# Mutating an antibody Fv against a DUF1877 protein

The target was a DUF1877 domain-containing protein from Betaproteobacteria.

Target sequence: MGMLVNVVVADPEDAGAIIESPKPIEEEWKGFESRGLDQAKFAMLHALLTGELFDEAMSDCGPVYAASEEGPWLMKLPDETVQQLARLDEDALDRVGEELAATEEFEADGWPSDAVMGFVNDLADLAGVARAQGRAMFVWMAADA

Starting Fv, numbered sequentially along each chain: VH: QVQLQQSGPELVRPGASVKMSCKASGYTITIYSMHWVKQRPGQALEWIGMIGHYSFAITLNQKFRGKATLNVDKSSNTAYMQLSSLTSEDSAVYYCARSYLVLKYWGQGTTLTVSS VL: DIQMTQSPASLSASVGETVTITCRASENDDIPFTWYQQKQGKSPQLLVYNNDLLKEGVPSRFSGSGSGTQFSLKINSLQPEDFGGYFCQHYWGNLNTFGGGTKLEVK

In silico complex, binder last:
Amino acid sequence: MGMLVNVVVADPEDAGAIIESPKPIEEEWKGFESRGLDQAKFAMLHALLTGELFDEAMSDCGPVYAASEEGPWLMKLPDETVQQLARLDEDALDRVGEELAATEEFEADGWPSDAVMGFVNDLADLAGVARAQGRAMFVWMAADA
Amino acid sequence: QVQLQQSGPELVRPGASVKMSCKASGYTITIYSMHWVKQRPGQALEWIGMIGHYSFAITLNQKFRGKATLNVDKSSNTAYMQLSSLTSEDSAVYYCARSYLVLKYWGQGTTLTVSS
Amino acid sequence: DIQMTQSPASLSASVGETVTITCRASENDDIPFTWYQQKQGKSPQLLVYNNDLLKEGVPSRFSGSGSGTQFSLKINSLQPEDFGGYFCQHYWGNLNTFGGGTKLEVK
């Protein structure tokens, strides 16, 4: 089974509480739930947005913190990714989503193109919230049976 | 161009059910969430609920649980809302609107009249 | 549930005037506000989102501002096409709430 994921808007100081949470979106943090996302998928998105090579984008989407060997795990989205997602218009977001859907990171996991585009569009809306509040975005990941 | 074309006016009896449609054009309906909003004459907008993209997860305003049912048909690029057990309080204009947090595109509205 | 109070409910103004419409949330949850215009008999149209961002094509005479529990839409130098209804929107988690509306009428 895949990874259960919560993408949330929060102050950077909340990172400790988020990683210890059993499920952040059921608590005080605003966001959405998804499945099957991981650091590599977010790094590919970051690379598409910035023009960085994938290895550099992986470094920028790190570190990934672990509450234990069995999770949950937490990463912060790079501020540049959040700012770009918040400012792109719909045509640009559609193009980013189409390009992202064609990457090995998503194709190997069998993501339909429209699921990837929907993920990018929801992420962009949430990035707009983060920008308006001057907050960060975090990706919380847990093993899901 | 993005457009949301809603079904035409409905005149129904109390106790009946009605199903309205919202056909999307200019994009694939499964890449954005769809909201439904109620507006009685001269009154404020009232959020009914949202059906999420791809997974079609539904979030409803608690007031409309048991009243409204949301669905999407991918093959026709159309969202649907069914309202059940109609009363005069359900007489209103109903809008569909697109996007997760920010409602950028709205349908033209469907007028529902519940009358004996 | 978060209560939304929009004021004023009705406002008369002349072309060229500057007006301000206010929404207040009953709780501070730090979620941004959105503003819509609705002409009589028409569907709402997005004006301002995420507190202060204008939708593409909206004239710069519109501006949004605010923080905490109180948010405002300001319309500088009113034009004839600006008269109509205005609504704020706030969301709490996945629940959306609209303000009661403001009818902006020509004086």

Every structure and binding effect described here was predicted by computation, not measured.

## The salt bridges to target E90 and R131

The first step paired heavy R98Y/Y105L. In CDR-H3, heavy R98 formed a salt bridge with target E90, which heavy Y105 only grazed. In simulations, the variant was predicted to bind far less favorably than the incumbent, the best design so far and at this point the starting Fv. No reliable pose emerged, and both mutations were dropped. Tyrosine cannot supply arginine's positive charge, so the broken bridge was a plausible cause, though the step did not separate the two changes.

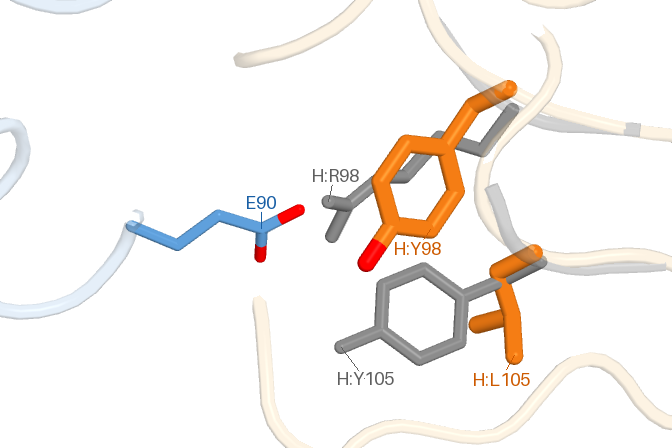
Heavy R98Y/Y105L near target E90, with the variant laid onto the earlier design's pose; in close-ups, old side chains are gray, new ones orange and target residues blue. Dashes in these pictures mark polar contacts in a single prediction; only those that persist from model to model count as bonds in the text.

Light D52Q altered the CDR-L2 aspartate that formed a salt bridge with target R131. The predicted binding call was a large loss, and the aspartate stayed. The model could not place the variant with confidence. Glutamine can hydrogen-bond but is neutral and longer, which suggested that R131 needed a well-placed negative charge.

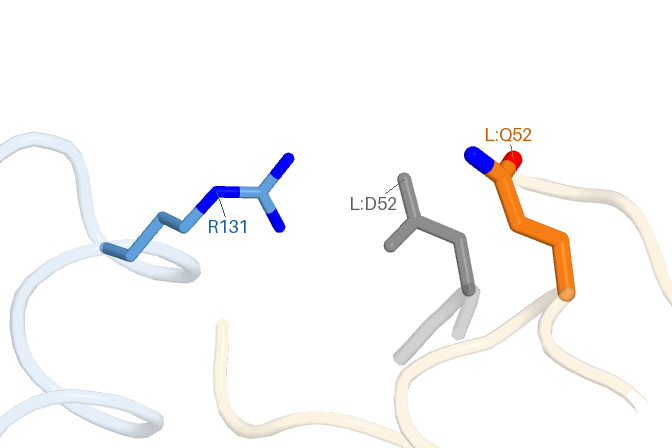
Light D52Q beside target R131.

## Along the target helix from D122 to Q133

Light P32V replaced a CDR-L1 proline that rested against target V129 and A132. Introduced into the incumbent, it produced a gain in predicted binding and was carried forward. The valine packed against target A132 and Q133, slightly farther along the helix. Its compact, branched side chain may have fitted that surface better, or removing proline may have let the loop relax.

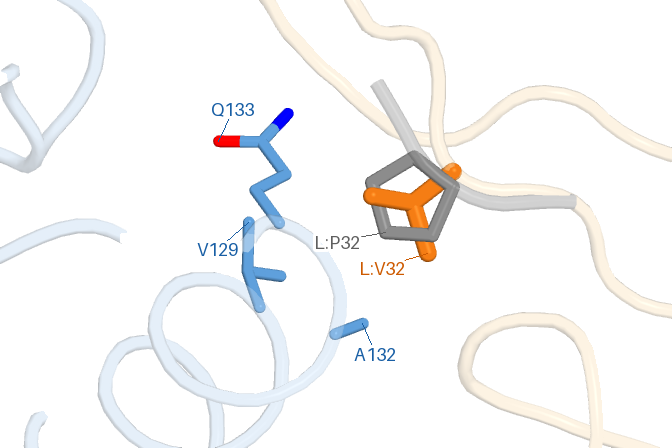
Light P32V with target V129, A132 and Q133.

Heavy Y100L came next. This CDR-H3 tyrosine lay against target F32, D122 and D125 and hydrogen-bonded to the backbone of target G31. The mutation was expected to weaken binding and was set aside. Leucine touched target N121 and D125, while light D29 gained a salt bridge to target K30 and light V32 regained target V129. These apparently did not replace a ring whose hydroxyl reached across to the target's strand.

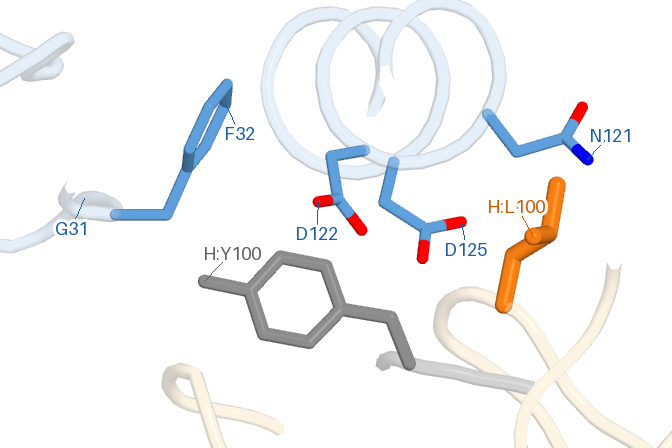
Heavy Y100L among target G31, F32, N121, D122 and D125.

Light N50T changed a CDR-L2 asparagine that sat against target G128. Per the model, binding moved downward, so the asparagine remained. Threonine made backbone and side-chain hydrogen bonds to target R131, and light V32 shifted from target Q133 toward V129. Glycine leaves a flat patch on a helix, and a residue branched near its backbone may have sat less comfortably there, despite the added bonds.

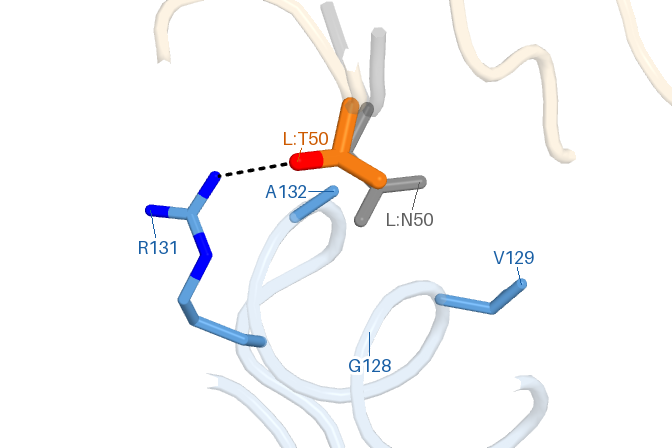
Light N50T with target G128, V129, R131 and A132.

The following step combined heavy S99R with light L53W. Heavy S99 brushed target D125, and light L53 leaned on target R131. The variant was modelled as binding much less favorably than the incumbent, and neither mutation was kept. It had no dependable pose. Arginine near an aspartate and tryptophan near an arginine can both be favorable, but each added considerable bulk, and either could have crowded the interface.

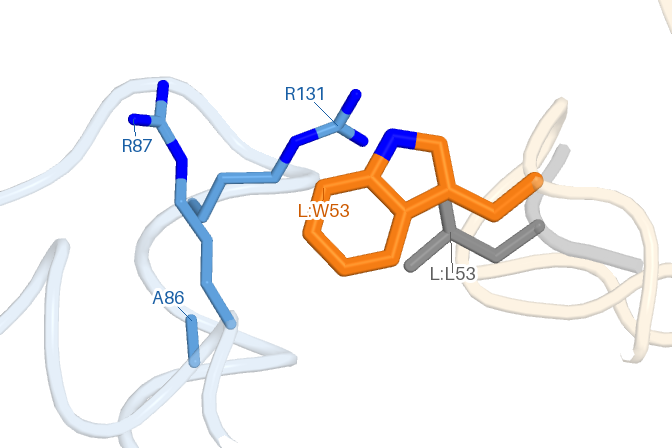
Light L53W near target A86, R87 and R131.

## The light-chain loops and CDR-H3

Light N96Y concerned a CDR-L3 residue with no lasting contact with the target. The computed binding call was a gain, and the variant became the incumbent. The tyrosine made no steady contact either, and light V32 lost its packing on target A132, so the contacts did not explain the result. An indirect effect on loop shape or on the pairing of the two chains was possible.

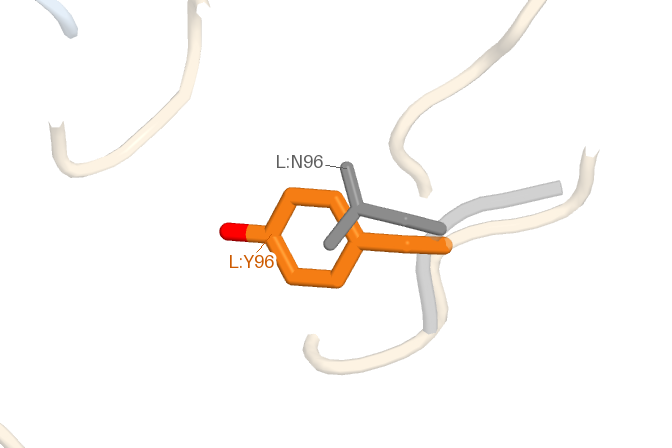
Light N96Y, with no target residue close enough to be drawn.

Light V32L returned to the valine, which now packed only on target Q133. In the incumbent, this mutation produced a large loss in predicted binding, and valine was retained. The model found no convincing pose. Proline and valine had both been accommodated, so leucine's longer reach probably exceeded the space beside the helix.

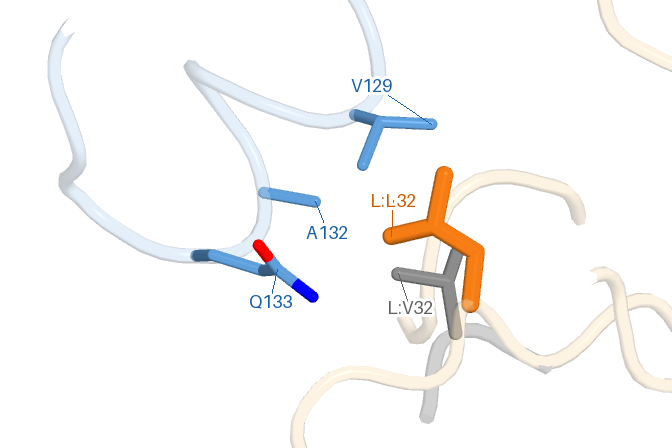
Light V32L near target V129, A132 and Q133, with the variant laid onto the earlier design's pose.

Heavy V102G removed a CDR-H3 side chain that only skimmed target D125. The change was predicted to make binding weaker and was discarded. Glycine made no steady contact, and the heavy chain's footing shifted. Heavy Y100 traded its hydrogen bond to target G31 for one to the backbone of target L88, heavy Y32 reached target L93 and D94, and heavy T30 and Y54 lost packing. The valine may therefore have helped hold the loop in shape.

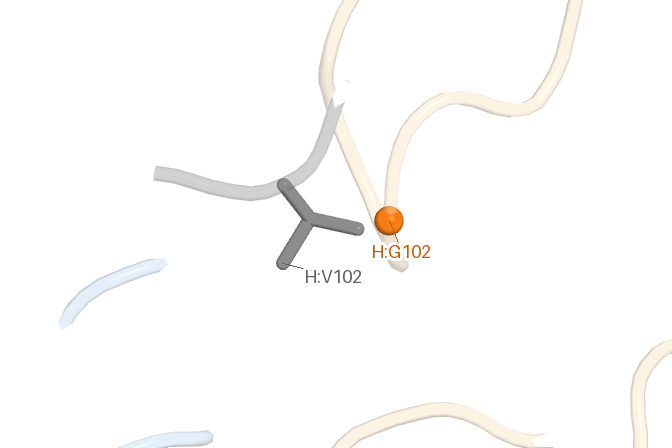
Heavy V102G, with no target residue near enough to be drawn.

Heavy Y105L then reappeared, this time with light D30H. Heavy Y105 lay at the fringe of target E90. Light D30, in CDR-L1, packed and formed a salt bridge with target R135, and its backbone hydrogen-bonded to target Q133. Modelled binding moved upward, and both mutations entered the incumbent.

The histidine kept the backbone bond, packed on both target residues and hydrogen-bonded to R135. Heavy L105 had no steady contact, while heavy S99 gained a hydrogen bond to target D125. The ring's broader packing may have offset the lost charge pair, but neither mutation was tested alone. That heavy Y105L was tolerated here also pointed toward heavy R98Y as the trouble in the first step.

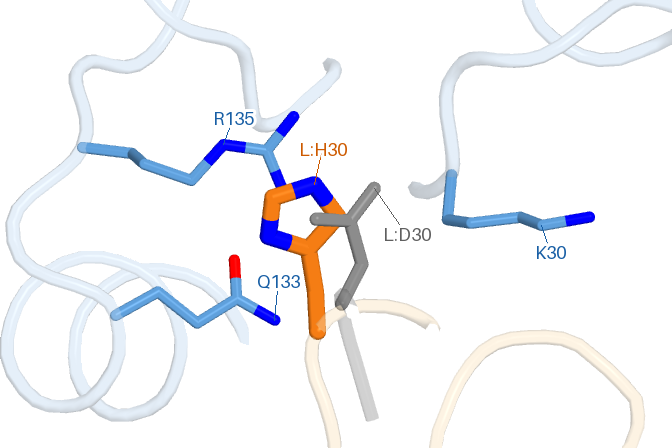
Light D30H with target K30, Q133 and R135.

## Around target D125 and K30

Heavy L101N put a polar side chain in place of a CDR-H3 leucine that packed on target D125, L126 and V129 and bonded to D125 through its backbone. In simulations, the variant was predicted to bind far less favorably than the incumbent, and it was abandoned. Asparagine hydrogen-bonded to both the side chain and backbone of D125 but left L126 and V129. Heavy Y100 also lost its hold on target G31 and F32. New polar bonds were apparently a poor exchange for covering a hydrophobic patch.

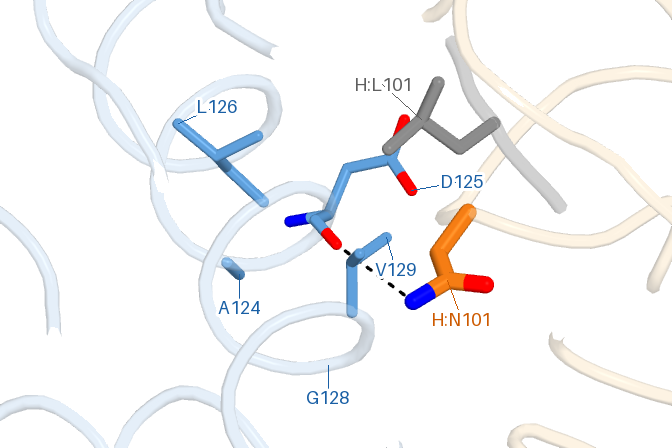
Heavy L101N with target A124, D125, L126, G128 and V129.

Light G93S added a small side chain in CDR-L3, where the glycine made only glancing contact with target K30. The predicted binding call was essentially no change, so the incumbent stood. Serine was just as marginal against K30, though the backbone of heavy V102 gained a hydrogen bond to target D125. The position seemed to have room for serine but little use for it.

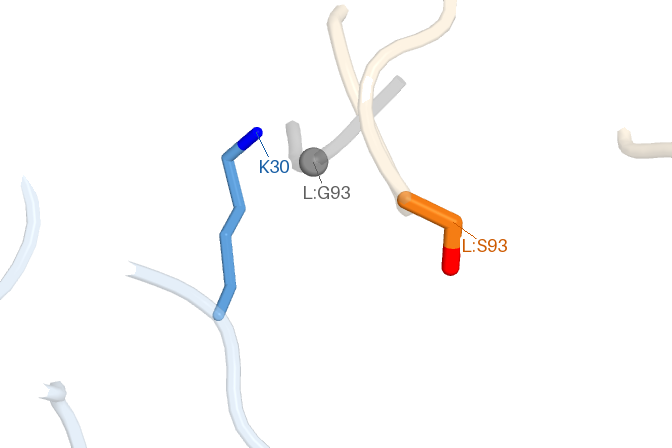
Light G93S beside target K30.

Heavy L101N was next combined with light Y91E. The leucine covered target D125, L126 and V129 as before, whereas light Y91, in CDR-L3, had no stable target contact. Together the mutations produced a large loss in computed binding, and neither was adopted. The glutamate formed a salt bridge with target K30, but the asparagine only packed on D125, and light W92 lost its contact with K30. Since heavy L101N had fared about as poorly alone, the new bridge evidently could not make up for the missing leucine.

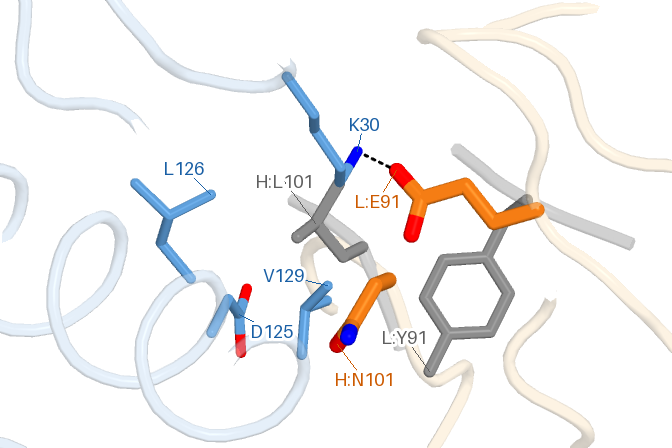
Heavy L101N and light Y91E with target K30, D125, L126 and V129.

## The heavy-chain loops facing target D114 to D125

Heavy Y32F removed the hydroxyl from a CDR-H1 tyrosine that packed on target N121. It was expected to leave binding about the same, and the incumbent was unchanged. Phenylalanine kept the N121 contact and also touched target E90, suggesting that the ring did the useful work and the hydroxyl was dispensable.

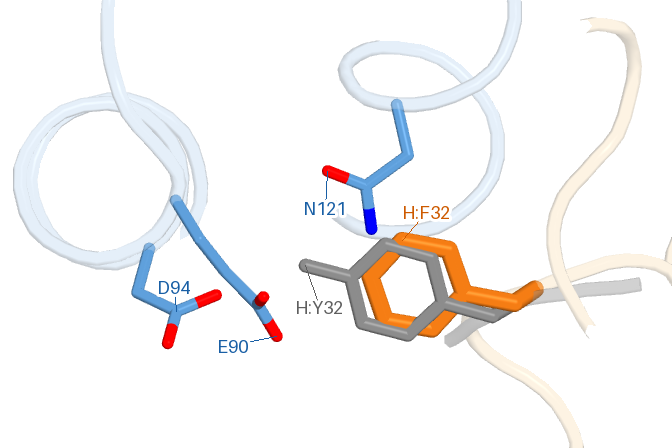
Heavy Y32F with target E90, D94 and N121.

Heavy I31R changed the neighboring isoleucine, which lay against target D114 and M117 and made a backbone hydrogen bond to target N121. Per the model, binding declined, and isoleucine stayed. Arginine preserved those contacts and added a salt bridge to D114. However, D114 lost both its hydrogen bond with heavy T30 and its salt bridge with heavy K74, a framework residue. The arginine seemed to displace existing partners from an aspartate that was already well served.

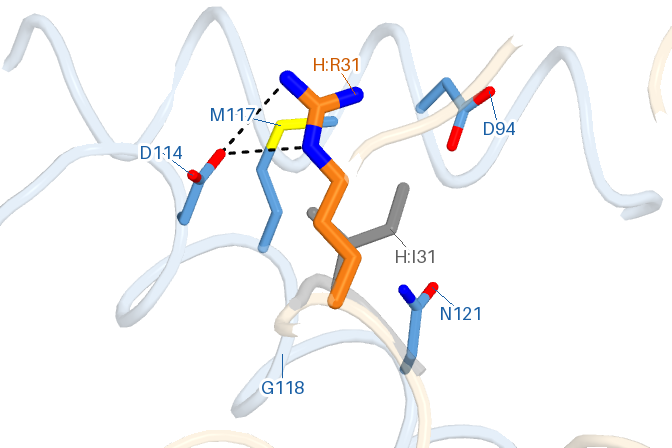
Heavy I31R with target D94, D114, M117, G118 and N121.

Heavy V102F enlarged the valine at the edge of target D125. The variant was predicted to bind less favorably than the incumbent and was not kept. Phenylalanine packed on D125 with no other change in contacts, leaving the loss without a clear explanation. An aromatic ring is a poor partner for a carboxylate, and with glycine also disfavored, the loop may have preferred an intermediate size.

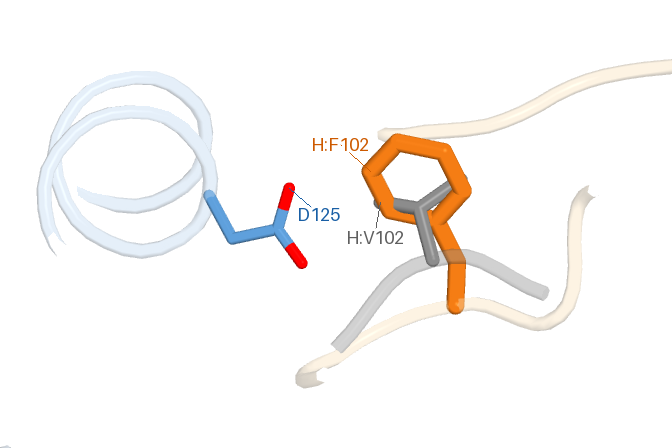
Heavy V102F beside target D125.

Heavy Y54W/Y100L changed two tyrosines. Heavy Y54, in CDR-H2, packed on target D114 and A115, while heavy Y100 bonded to target G31 and D125 and packed on target F32, D122 and D125. The predicted binding call was a large loss, and both tyrosines were retained.

Tryptophan packed on target W111, A115 and F119 and hydrogen-bonded to target D122. Leucine kept the tyrosine's packing this time but again lacked the G31 bond. Elsewhere, the backbone bonds from heavy I31 to target N121 and from heavy L101 to target D125 disappeared, as did the heavy K74 salt bridge. The larger ring may have shifted the binder, but heavy Y100L was already unfavorable alone, so the tryptophan's share was uncertain.

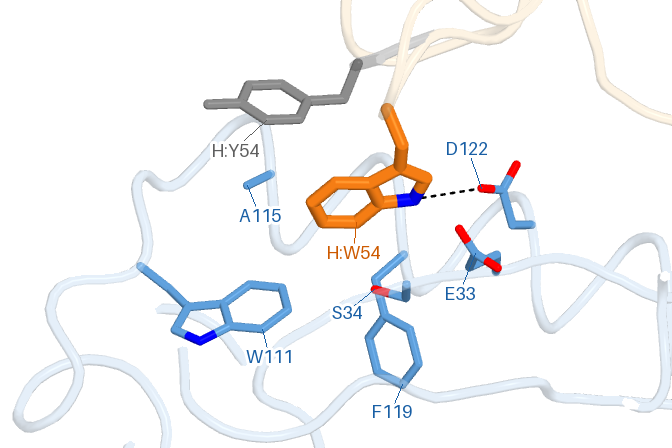
Heavy Y54W near target E33, S34, W111, A115, F119 and D122, with the old binder laid onto the new pose.

## What this target wants from a binder

The best design overall carried heavy Y105L and light D30H/P32V/N96Y. It was predicted to bind far better than the starting Fv, with a confidently modelled interface.

Final Fv: VH: QVQLQQSGPELVRPGASVKMSCKASGYTITIYSMHWVKQRPGQALEWIGMIGHYSFAITLNQKFRGKATLNVDKSSNTAYMQLSSLTSEDSAVYYCARSYLVLKLWGQGTTLTVSS VL: DIQMTQSPASLSASVGETVTITCRASENDHIVFTWYQQKQGKSPQLLVYNNDLLKEGVPSRFSGSGSGTQFSLKINSLQPEDFGGYFCQHYWGNLYTFGGGTKLEVK

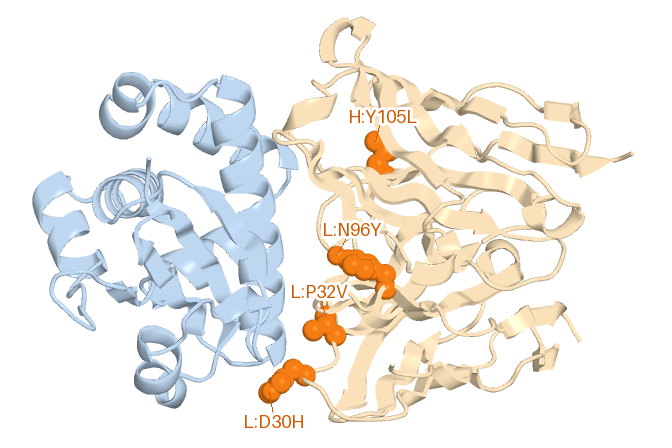
The final complex, with the target in pale blue, the binder in pale orange and side chains that differ from the start as orange spheres.

The predictions favored a binder spread along the target helix from D114 to Q133. At its center, they favored tyrosine at heavy 100, to reach the backbone of target G31, and hydrophobic leucine at heavy 101, to cover target L126 and V129. Light W92 shared that patch but was never varied. On the flanks, they favored an acid at light 52 for target R131 and, less certainly, a base at heavy 98 for target E90. Heavy T30, I31 and K74 already served target D114.

Elsewhere, the predictions favored close fit: valine at light 32 and heavy 102, asparagine at light 50, and either tyrosine or phenylalanine at heavy 32. Tyrosine at light 96 helped without steady contact, while histidine at light 30 and leucine at heavy 105 were supported only as a pair. The changes to avoid, by these predictions, were neutralizing the partner of target R131, making the hydrophobic center polar, adding bulk against the helix, and introducing new polar bonds at the expense of existing contacts.